A site made largely of β-strands poses a particular chemical problem: a binder must satisfy backbone hydrogen-bonding groups while accommodating a mixture of apolar and charged side chains. The site here lay on a galectin from Bifurcata, mainly along two stretches near the ends of the chain shown, and the binder was a 74-residue miniprotein. All structures and effects on binding were computed, and none was measured.

Target sequence: MECGVVATHLKVCPGEAVQVEGKILPGCKGFEVNLGKNCENLVLHFNPRFDCKGDANTIVCNSRRDGVWEDEERDTHFPFEQDSNFKVSFTFDTSEIKVKLEDGHEIPFPNRLGLDVLEYVAVEGDFKIQVLRFA

Starting binder sequence: MSDVEIKTNSDVEEVEIEVVLKPNGKFKVRLRVRDKDGDVTIFEIENLEIGQEVEITVSPSSPPKPPIYRIRIR

Predicted starting complex, target first:
């Protein structure tokens, strides 16, 4: 059974952050955090992949514009473990979203869509949410 | 004249709510929910505006209905 959380009607402005904490379930093949205007317009699709879509222990990031996926970026720094707690922070700005991982690694991702506010955040996959904070 | 409205369709064991009006006129709202299995989930909105209604839907791993939390300052 798939687990998820969806938050809508948000007003996350430049300089603010979205923080997600939870427990990655045993056997999780991947999970995702999607941030943007709605499910079809994402400034960031953040997708840690343990073993799916031909990737192993790889973070895949992309954007989505009017329902169309754009160019993928990959990072092989992978501080996630199945059956373990995790924390990830997403700092939003006009030029980029900066992903901050628990071990201090940072991943910048360009704000390709040029959004000045985040209205939508979804967290999906085999994990159990513990904290969703809009700071 | 403002108040905080939180609505849920979920059968929870305990809910703790903290609301702070900030000097800039926005609200910090923290919702701490404990379900019947004893699991705790925290939802926190640092800059909630008057008239804004945030909707948070959590897909349950077991129960037939997803928990929905609607958080509004009115």
């Amino acid at each position: 059974m798939e687990c998820g959380v969806v938050a809508t009607h948000l007003k996350v402005c430049p300089g603010e952050a979205v923080q997600v904490e939870g427990k990655i379930l045993p056997g999780c093949k991947g999970f995702e955090v999607n941030l943007g205007k709605n499910c079809e317009n994402l400034v960031l699709h953040f997708n840690p992949r343990f073993d799916c879509k031909g990737d192993a222990n790889t973070i895949v990031c992309n954007s989505r514009r009017d329902g169309v996926w754009e160019d993928e970026e990959r990072d092989t720094h992978f501080p996630f473990e199945q059956d373990s707690n995790f924390k990830v922070s997403f700092t939003f700005d006009t030029s980029e979203i900066k992903v901050k991982l628990e071990d201090g690694h940072e991943i910048p991702f360009p704000n390709r869509l040029g959004l000045d506010v985040l209205e939508y955040v979804a967290v999906e996959g085999d994990f159990k949410i513990q904290v969703l904070r809009f700071a | 004249m403002s108040d905080v409205e939180i609505k849920t369709n979920s059968d929870v064991e305990e809910v703790e709510i903290e609301v702070v009006l900030k000097p800039n006129g926005k609200f910090k709202v923290r919702l701490r929910v404990r379900d019947k299995d004893g699991d705790v989930t925290i939802f926190e909105i640092e800059n909630l505006e008057i008239g804004q209604e945030v909707e948070i839907t959590v897909s349950p791993s077991s129960p037939p209905k997803p928990p929905i939390y609607r958080i509004r300052i009115r």

In the starting model, binder strand 4 paired with target Gln130, Leu132 and Phe134, and strand 5 with target Gly4, Val6 and Thr8. Binder Asp39, Glu44 and Glu49 formed salt bridges with target Lys128, Arg133 and Lys11, respectively. Each variant was made from, and compared with, the current lead, initially this design. All changes refer to the binder.

## Variant 1

Ile42Thr+Glu46Phe ranked level with the starting design. On strand 4, the smaller Thr42 kept its backbone hydrogen bonds but lost contact with target Val131. Phe46 extended its packing from target Ala135 to Arg133 and Phe134. The gain and loss may have offset each other, and neither change was kept.

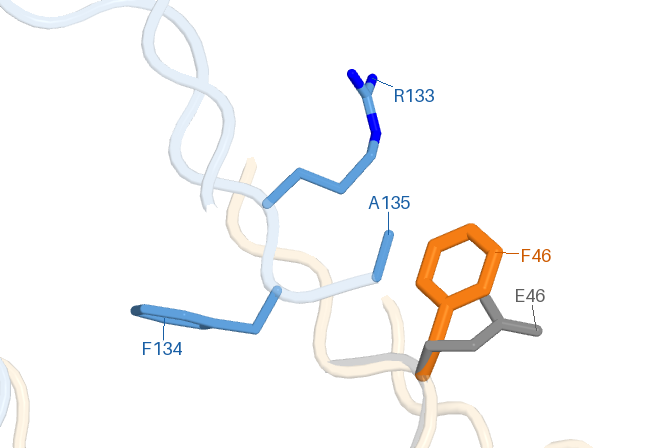
Glu46Phe beside target Arg133, Phe134 and Ala135, with the old side chain in gray, the new one in orange and target residues in blue. Here and below, any dashes link polar atoms that lie close in one sampled model; only those that persist from model to model count as bonds in the text.

## Variant 2

Asp11Glu+Glu46Phe+Glu53Ser scored far below the current lead, and no reliable binding mode emerged. Binder Asp11, in a loop, had made no stable contact, and Glu53 on strand 5 had only grazed target Thr8 and His9. Because Phe46 had been tolerated in variant 1, suspicion fell on the other two changes, though their contacts offered no explanation.

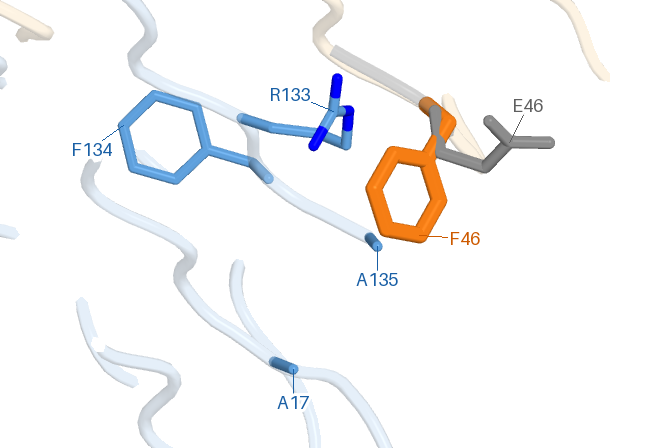
Glu46Phe near target Ala17, Arg133, Phe134 and Ala135, with the variant superimposed on the earlier pose.

## Variant 3

Ser59Lys+Pro67Thr was predicted to bind more tightly and became the current lead. Lys59 on strand 5 retained the backbone hydrogen bond to target Gly4 but not the serine's packing against it, while position 67 on strand 6 stayed off the interface. Binder Glu53 gained a backbone hydrogen bond to target His9. Removing a proline may have regularized strand 6, but neither change was tested alone.

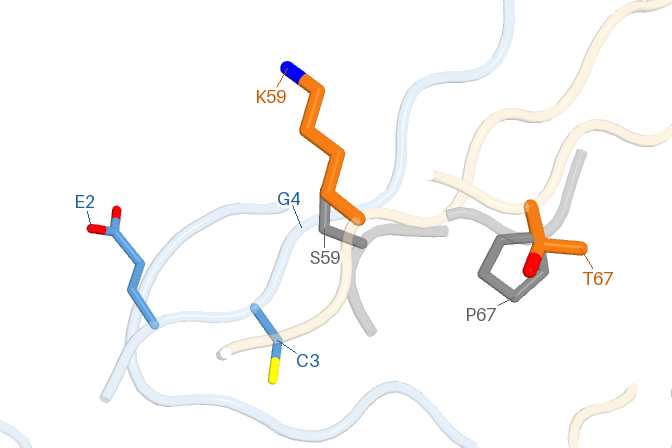
Ser59Lys and Pro67Thr, shown with target Glu2, Cys3 and Gly4.

## Variant 4

For Ile45Met+Glu46Gly, the ranking was essentially unchanged, and the current lead stood. Met45, like isoleucine, only brushed target Phe134. Gly46 lost the packing on target Ala135 but preserved the backbone bond to Phe134, suggesting that this side chain was dispensable. Binder Asn47 and Glu53 also lost hydrogen bonds, and Ile56 its contact with target Ala7, at no evident net cost.

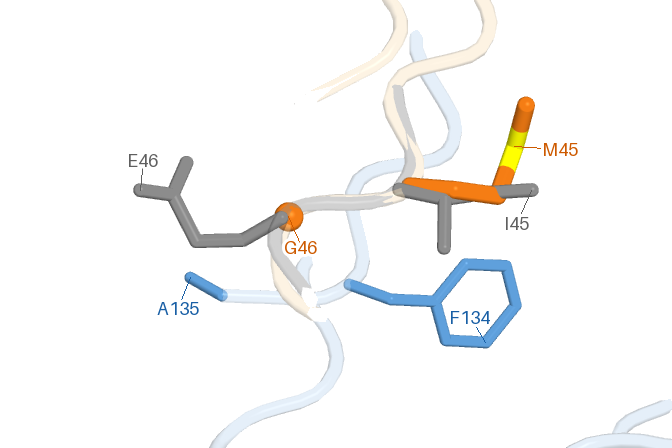
Glu46Gly and Ile45Met beside target Phe134 and Ala135.

## Variant 5

Asp39Glu+Val40Ile was computed to be neutral and was not adopted. The longer Glu39 gave up the salt bridge to target Lys128, and position 40 remained in marginal contact with target Gln130. This ion pair at the start of strand 4 therefore seemed to contribute little.

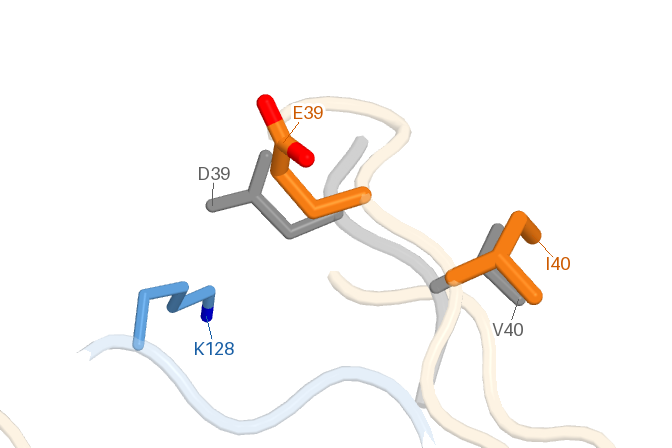
Asp39Glu and Val40Ile, shown with target Lys128.

## Variant 6

Glu44Asp+Glu55Ser ranked lower than the current lead. Asp44 preserved its backbone bonds and the salt bridge to target Arg133, and Ser55 still paired with target Thr8. Binder Glu49, however, stopped packing against target Lys11, and Glu53 lost its bond to target His9. Aspartate and serine favor β-structure less than glutamate does, which may have loosened the paired strands.

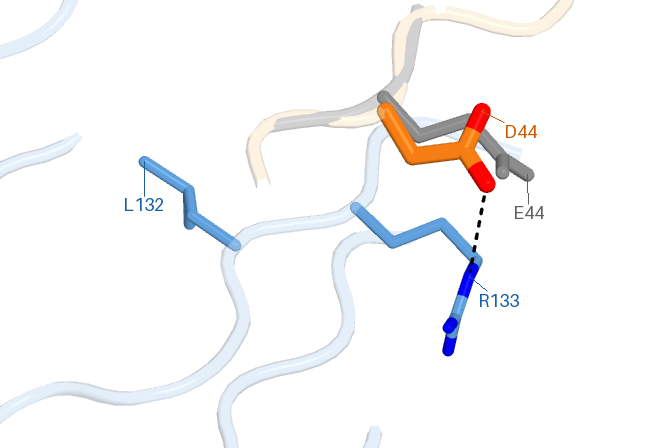
Glu44Asp beside target Leu132 and Arg133.

## Variant 7

Glu44Pro+Glu55His was computed to be unfavorable. The binder adopted a different pose, with neither position in stable contact with the target. Proline lacks an amide hydrogen and could not reproduce both backbone bonds of Glu44 to target Leu132 and Phe134. That was a plausible cause, although His55 may also have contributed.

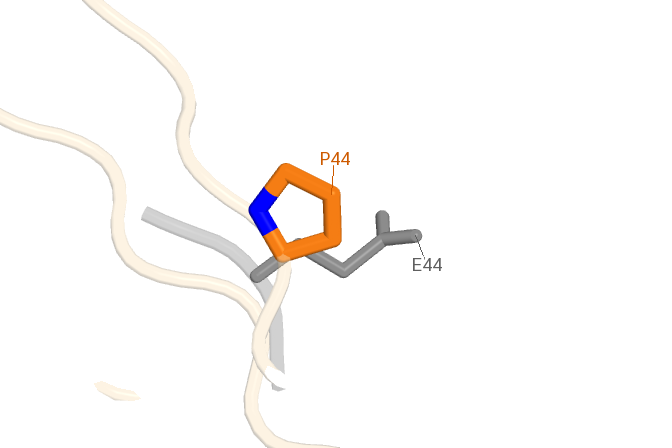
Glu44Pro, with the previous binder superimposed on the new pose and no target residue near enough to be drawn.

## Variant 8

With Val40Ile+Glu55Arg, the binder was predicted to bind much more weakly. The pose shifted, Arg55 lost the pairing with target Thr8, and binder Asp3 took it over. Ile40 remained peripheral and had been tolerated in variant 5, which implicated Arg55. Charge reversal may have been unsuitable near a site bearing several basic residues, although Glu55 had formed no salt bridge with them.

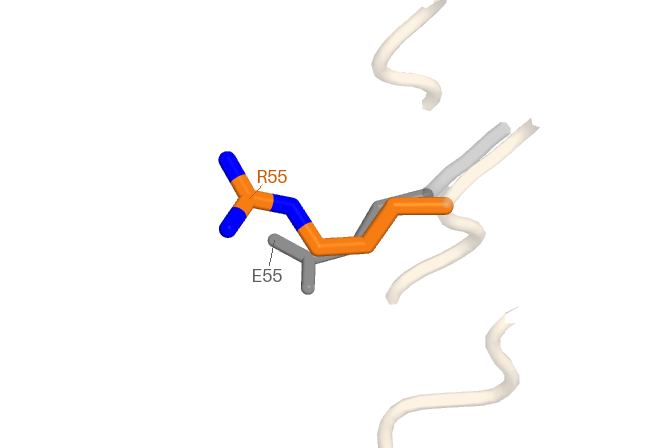
Glu55Arg, with the previous binder overlaid on the new pose and no target residue within drawing range.

## Variant 9

Val40Ile+Glu44Tyr+Glu53Gln scored on a par with the current lead, which was retained. Tyr44 lost the salt bridge but kept both backbone bonds and packed against target Val131 and Arg133, while binder Ile42 lost its contact with Val131. Gln53 gave up the bond to target His9, and Ile40 stayed peripheral. Aromatic packing may have substituted for the ion pair.

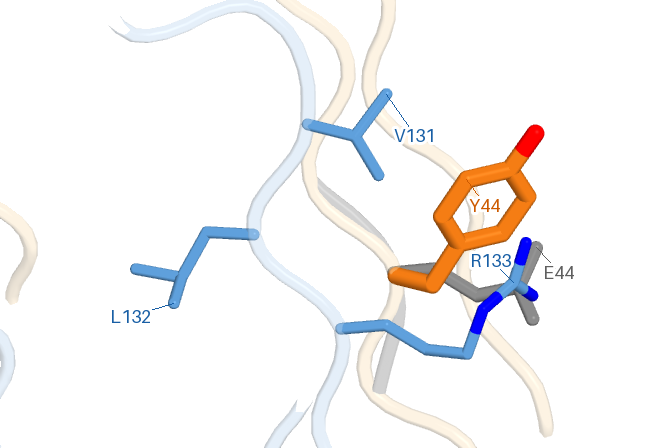
Glu44Tyr beside target Val131, Leu132 and Arg133.

## Variant 10

Phe43Trp+Glu44Leu made no appreciable difference to predicted binding and was set aside. The larger Trp43 reached target Val5 and Ile129 in addition to Leu132. Leu44 maintained the strand pairing and lay against target Arg133 without a salt bridge. The extra apolar contact thus brought no net benefit.

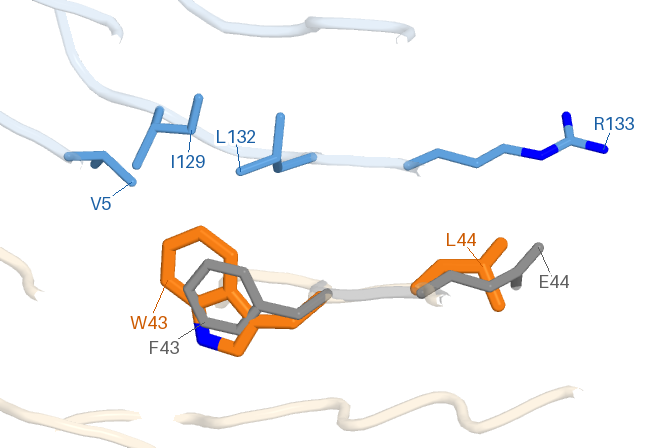
Glu44Leu and Phe43Trp among target Val5, Ile129, Leu132 and Arg133.

## Variant 11

Asp35Ser+Glu49Asp+Ile56Glu ranked far lower. Ser35 on strand 3 lost a marginal contact with target Lys128, and the shorter Asp49 kept its loop salt bridge to target Lys11 but not the packing. Glu56 still lay against target Ala7, now presenting a carboxylate to an apolar surface. The cost of desolvating that charge was a likely explanation, though the change was not isolated.

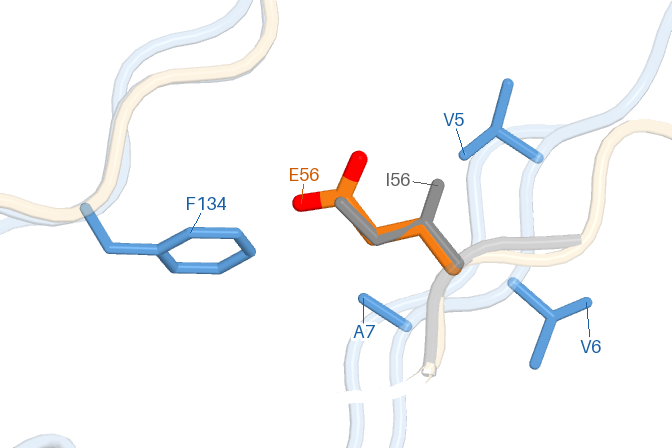
Ile56Glu near target Val5, Val6, Ala7 and Phe134.

## Variant 12

Lys22Glu+Glu55Ser was computed to be strongly unfavorable. Position 22 on strand 2 made no stable target contact with either side chain. Ser55 lost its pairing with target Thr8, and the binder's Glu49 packing and Glu53 hydrogen bond disappeared, as in variant 6. The recurrence pointed to Ser55, with Glu22 possibly compounding the effect indirectly.

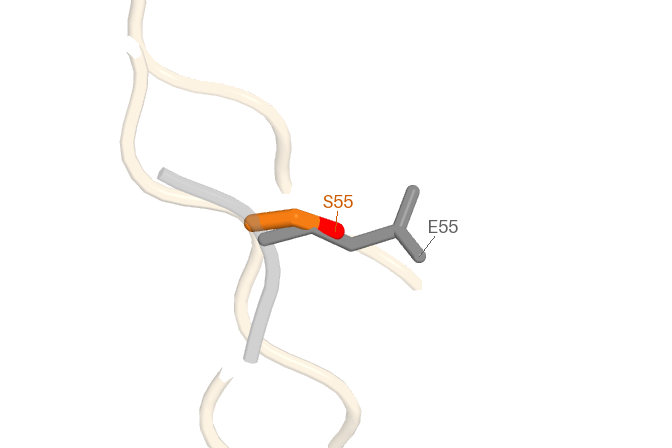
Glu55Ser, with the previous binder placed on the new pose and no target residue close enough to show.

## Variant 13

Val40His+Ile45Met fell far below the current lead, and its placement on the target was uncertain. The original residues had only skimmed target Gln130 and Phe134, so lost contacts did not explain the result. Since Met45 had been tolerated in variant 4, His40 was the likelier cause; strand 4 may need a β-branched residue such as valine or isoleucine here.

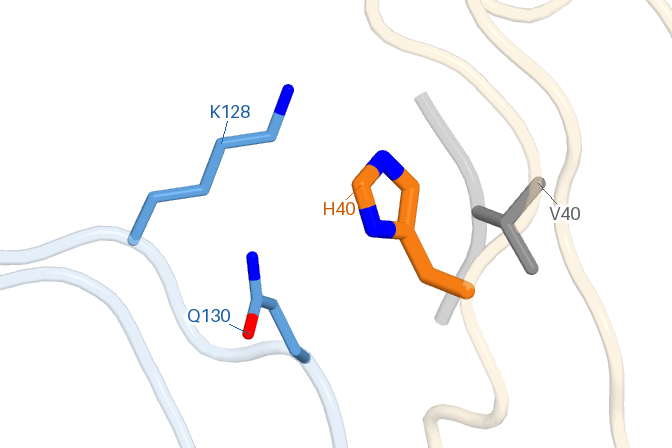
Val40His near target Lys128 and Gln130.

## Variant 14

Val12Ala+Lys22Leu+Glu46Phe scored above the current lead and replaced it. Phe46 again packed against target Arg133, Phe134 and Ala135, whereas Ala12 in a loop and Leu22 on strand 2 stayed off the interface. Binder Lys59 gained a salt bridge to target Glu124 and Val58 packed against target Val5, while Ile42 and Ile56 lost packing and Glu53 its hydrogen bond. Phe46 had brought no net gain in variant 1, so credit belonged to the combination.

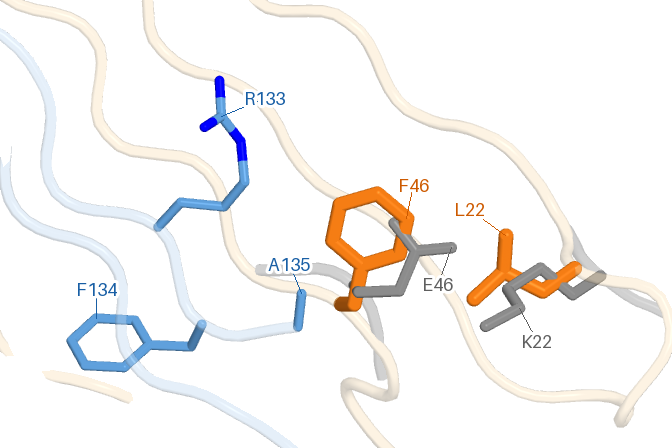
Glu46Phe and Lys22Leu, shown with target Arg133, Phe134 and Ala135.

## Variant 15

Much weaker binding was predicted for Asp39Asn+Glu44Ile+Glu55Arg. The pose shifted, all three positions lost their target contacts, and binder Lys59 parted from target Glu124. Earlier variants had tolerated losing the salt bridge at either position 39 or 44, so Arg55 was again the main suspect, although losing both together may have mattered.

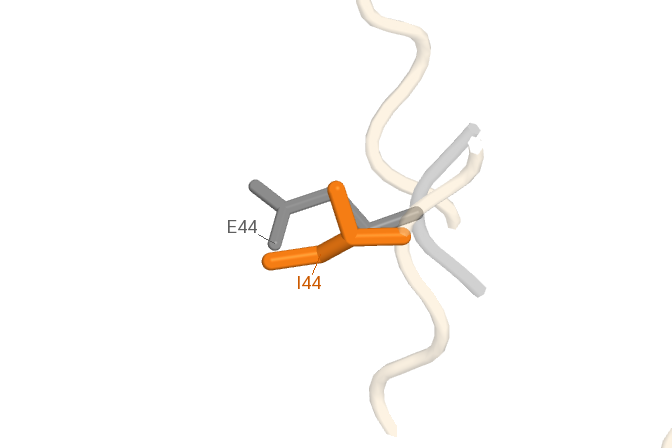
Glu44Ile, with the previous binder superimposed on the new pose and no target residue near enough to appear.

## Variant 16

Glu44Thr+Pro60Ala ranked about the same as the current lead and was not carried forward. Thr44, well suited to a β-strand, kept its backbone bonds and its packing on target Arg133 without the salt bridge. Ala60, in a loop, lost a slight contact with target Glu2, and binder Thr41 gained a hydrogen bond to the backbone of target Ile129.

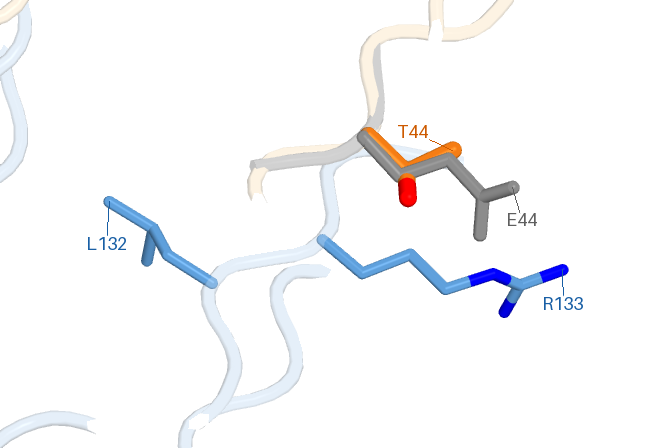
Glu44Thr beside target Leu132 and Arg133.

## Final design and requirements of the site

The best design was variant 14, carrying Val12Ala+Lys22Leu+Glu46Phe+Ser59Lys+Pro67Thr. It ranked far higher than the starting design, and its interface was predicted with confidence.

Final binder sequence: MSDVEIKTNSDAEEVEIEVVLLPNGKFKVRLRVRDKDGDVTIFEIFNLEIGQEVEITVKPSSPPKPTIYRIRIR

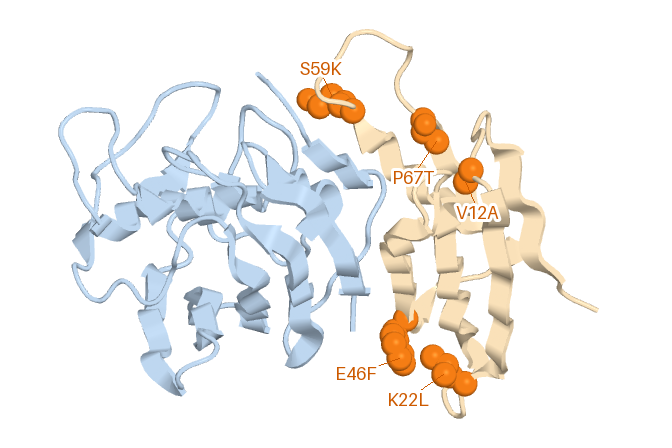
The final complex, with the target in pale blue, the binder in pale orange and side chains differing from the start as orange spheres.

The predictions favored preserving both strand pairings: binder positions 42, 44 and 46 with target Gln130, Leu132 and Phe134, and positions 55, 57 and 59 with target Thr8, Val6 and Gly4. Apolar binder side chains at 43, 54 and 58 met target Leu132, Leu10 and Val5. The best combination also placed Phe46 over target Arg133 to Ala135 and Lys59 near target Glu124. Binder position 44 accepted glutamate, tyrosine, leucine or threonine, and its salt bridge, like that of Asp39, appeared dispensable.

The models also favored keeping Glu55, since every variant replacing it ranked lower, albeit always with other changes. By inference, the features to avoid were proline at position 44, a charge in place of Ile56 and histidine in place of Val40.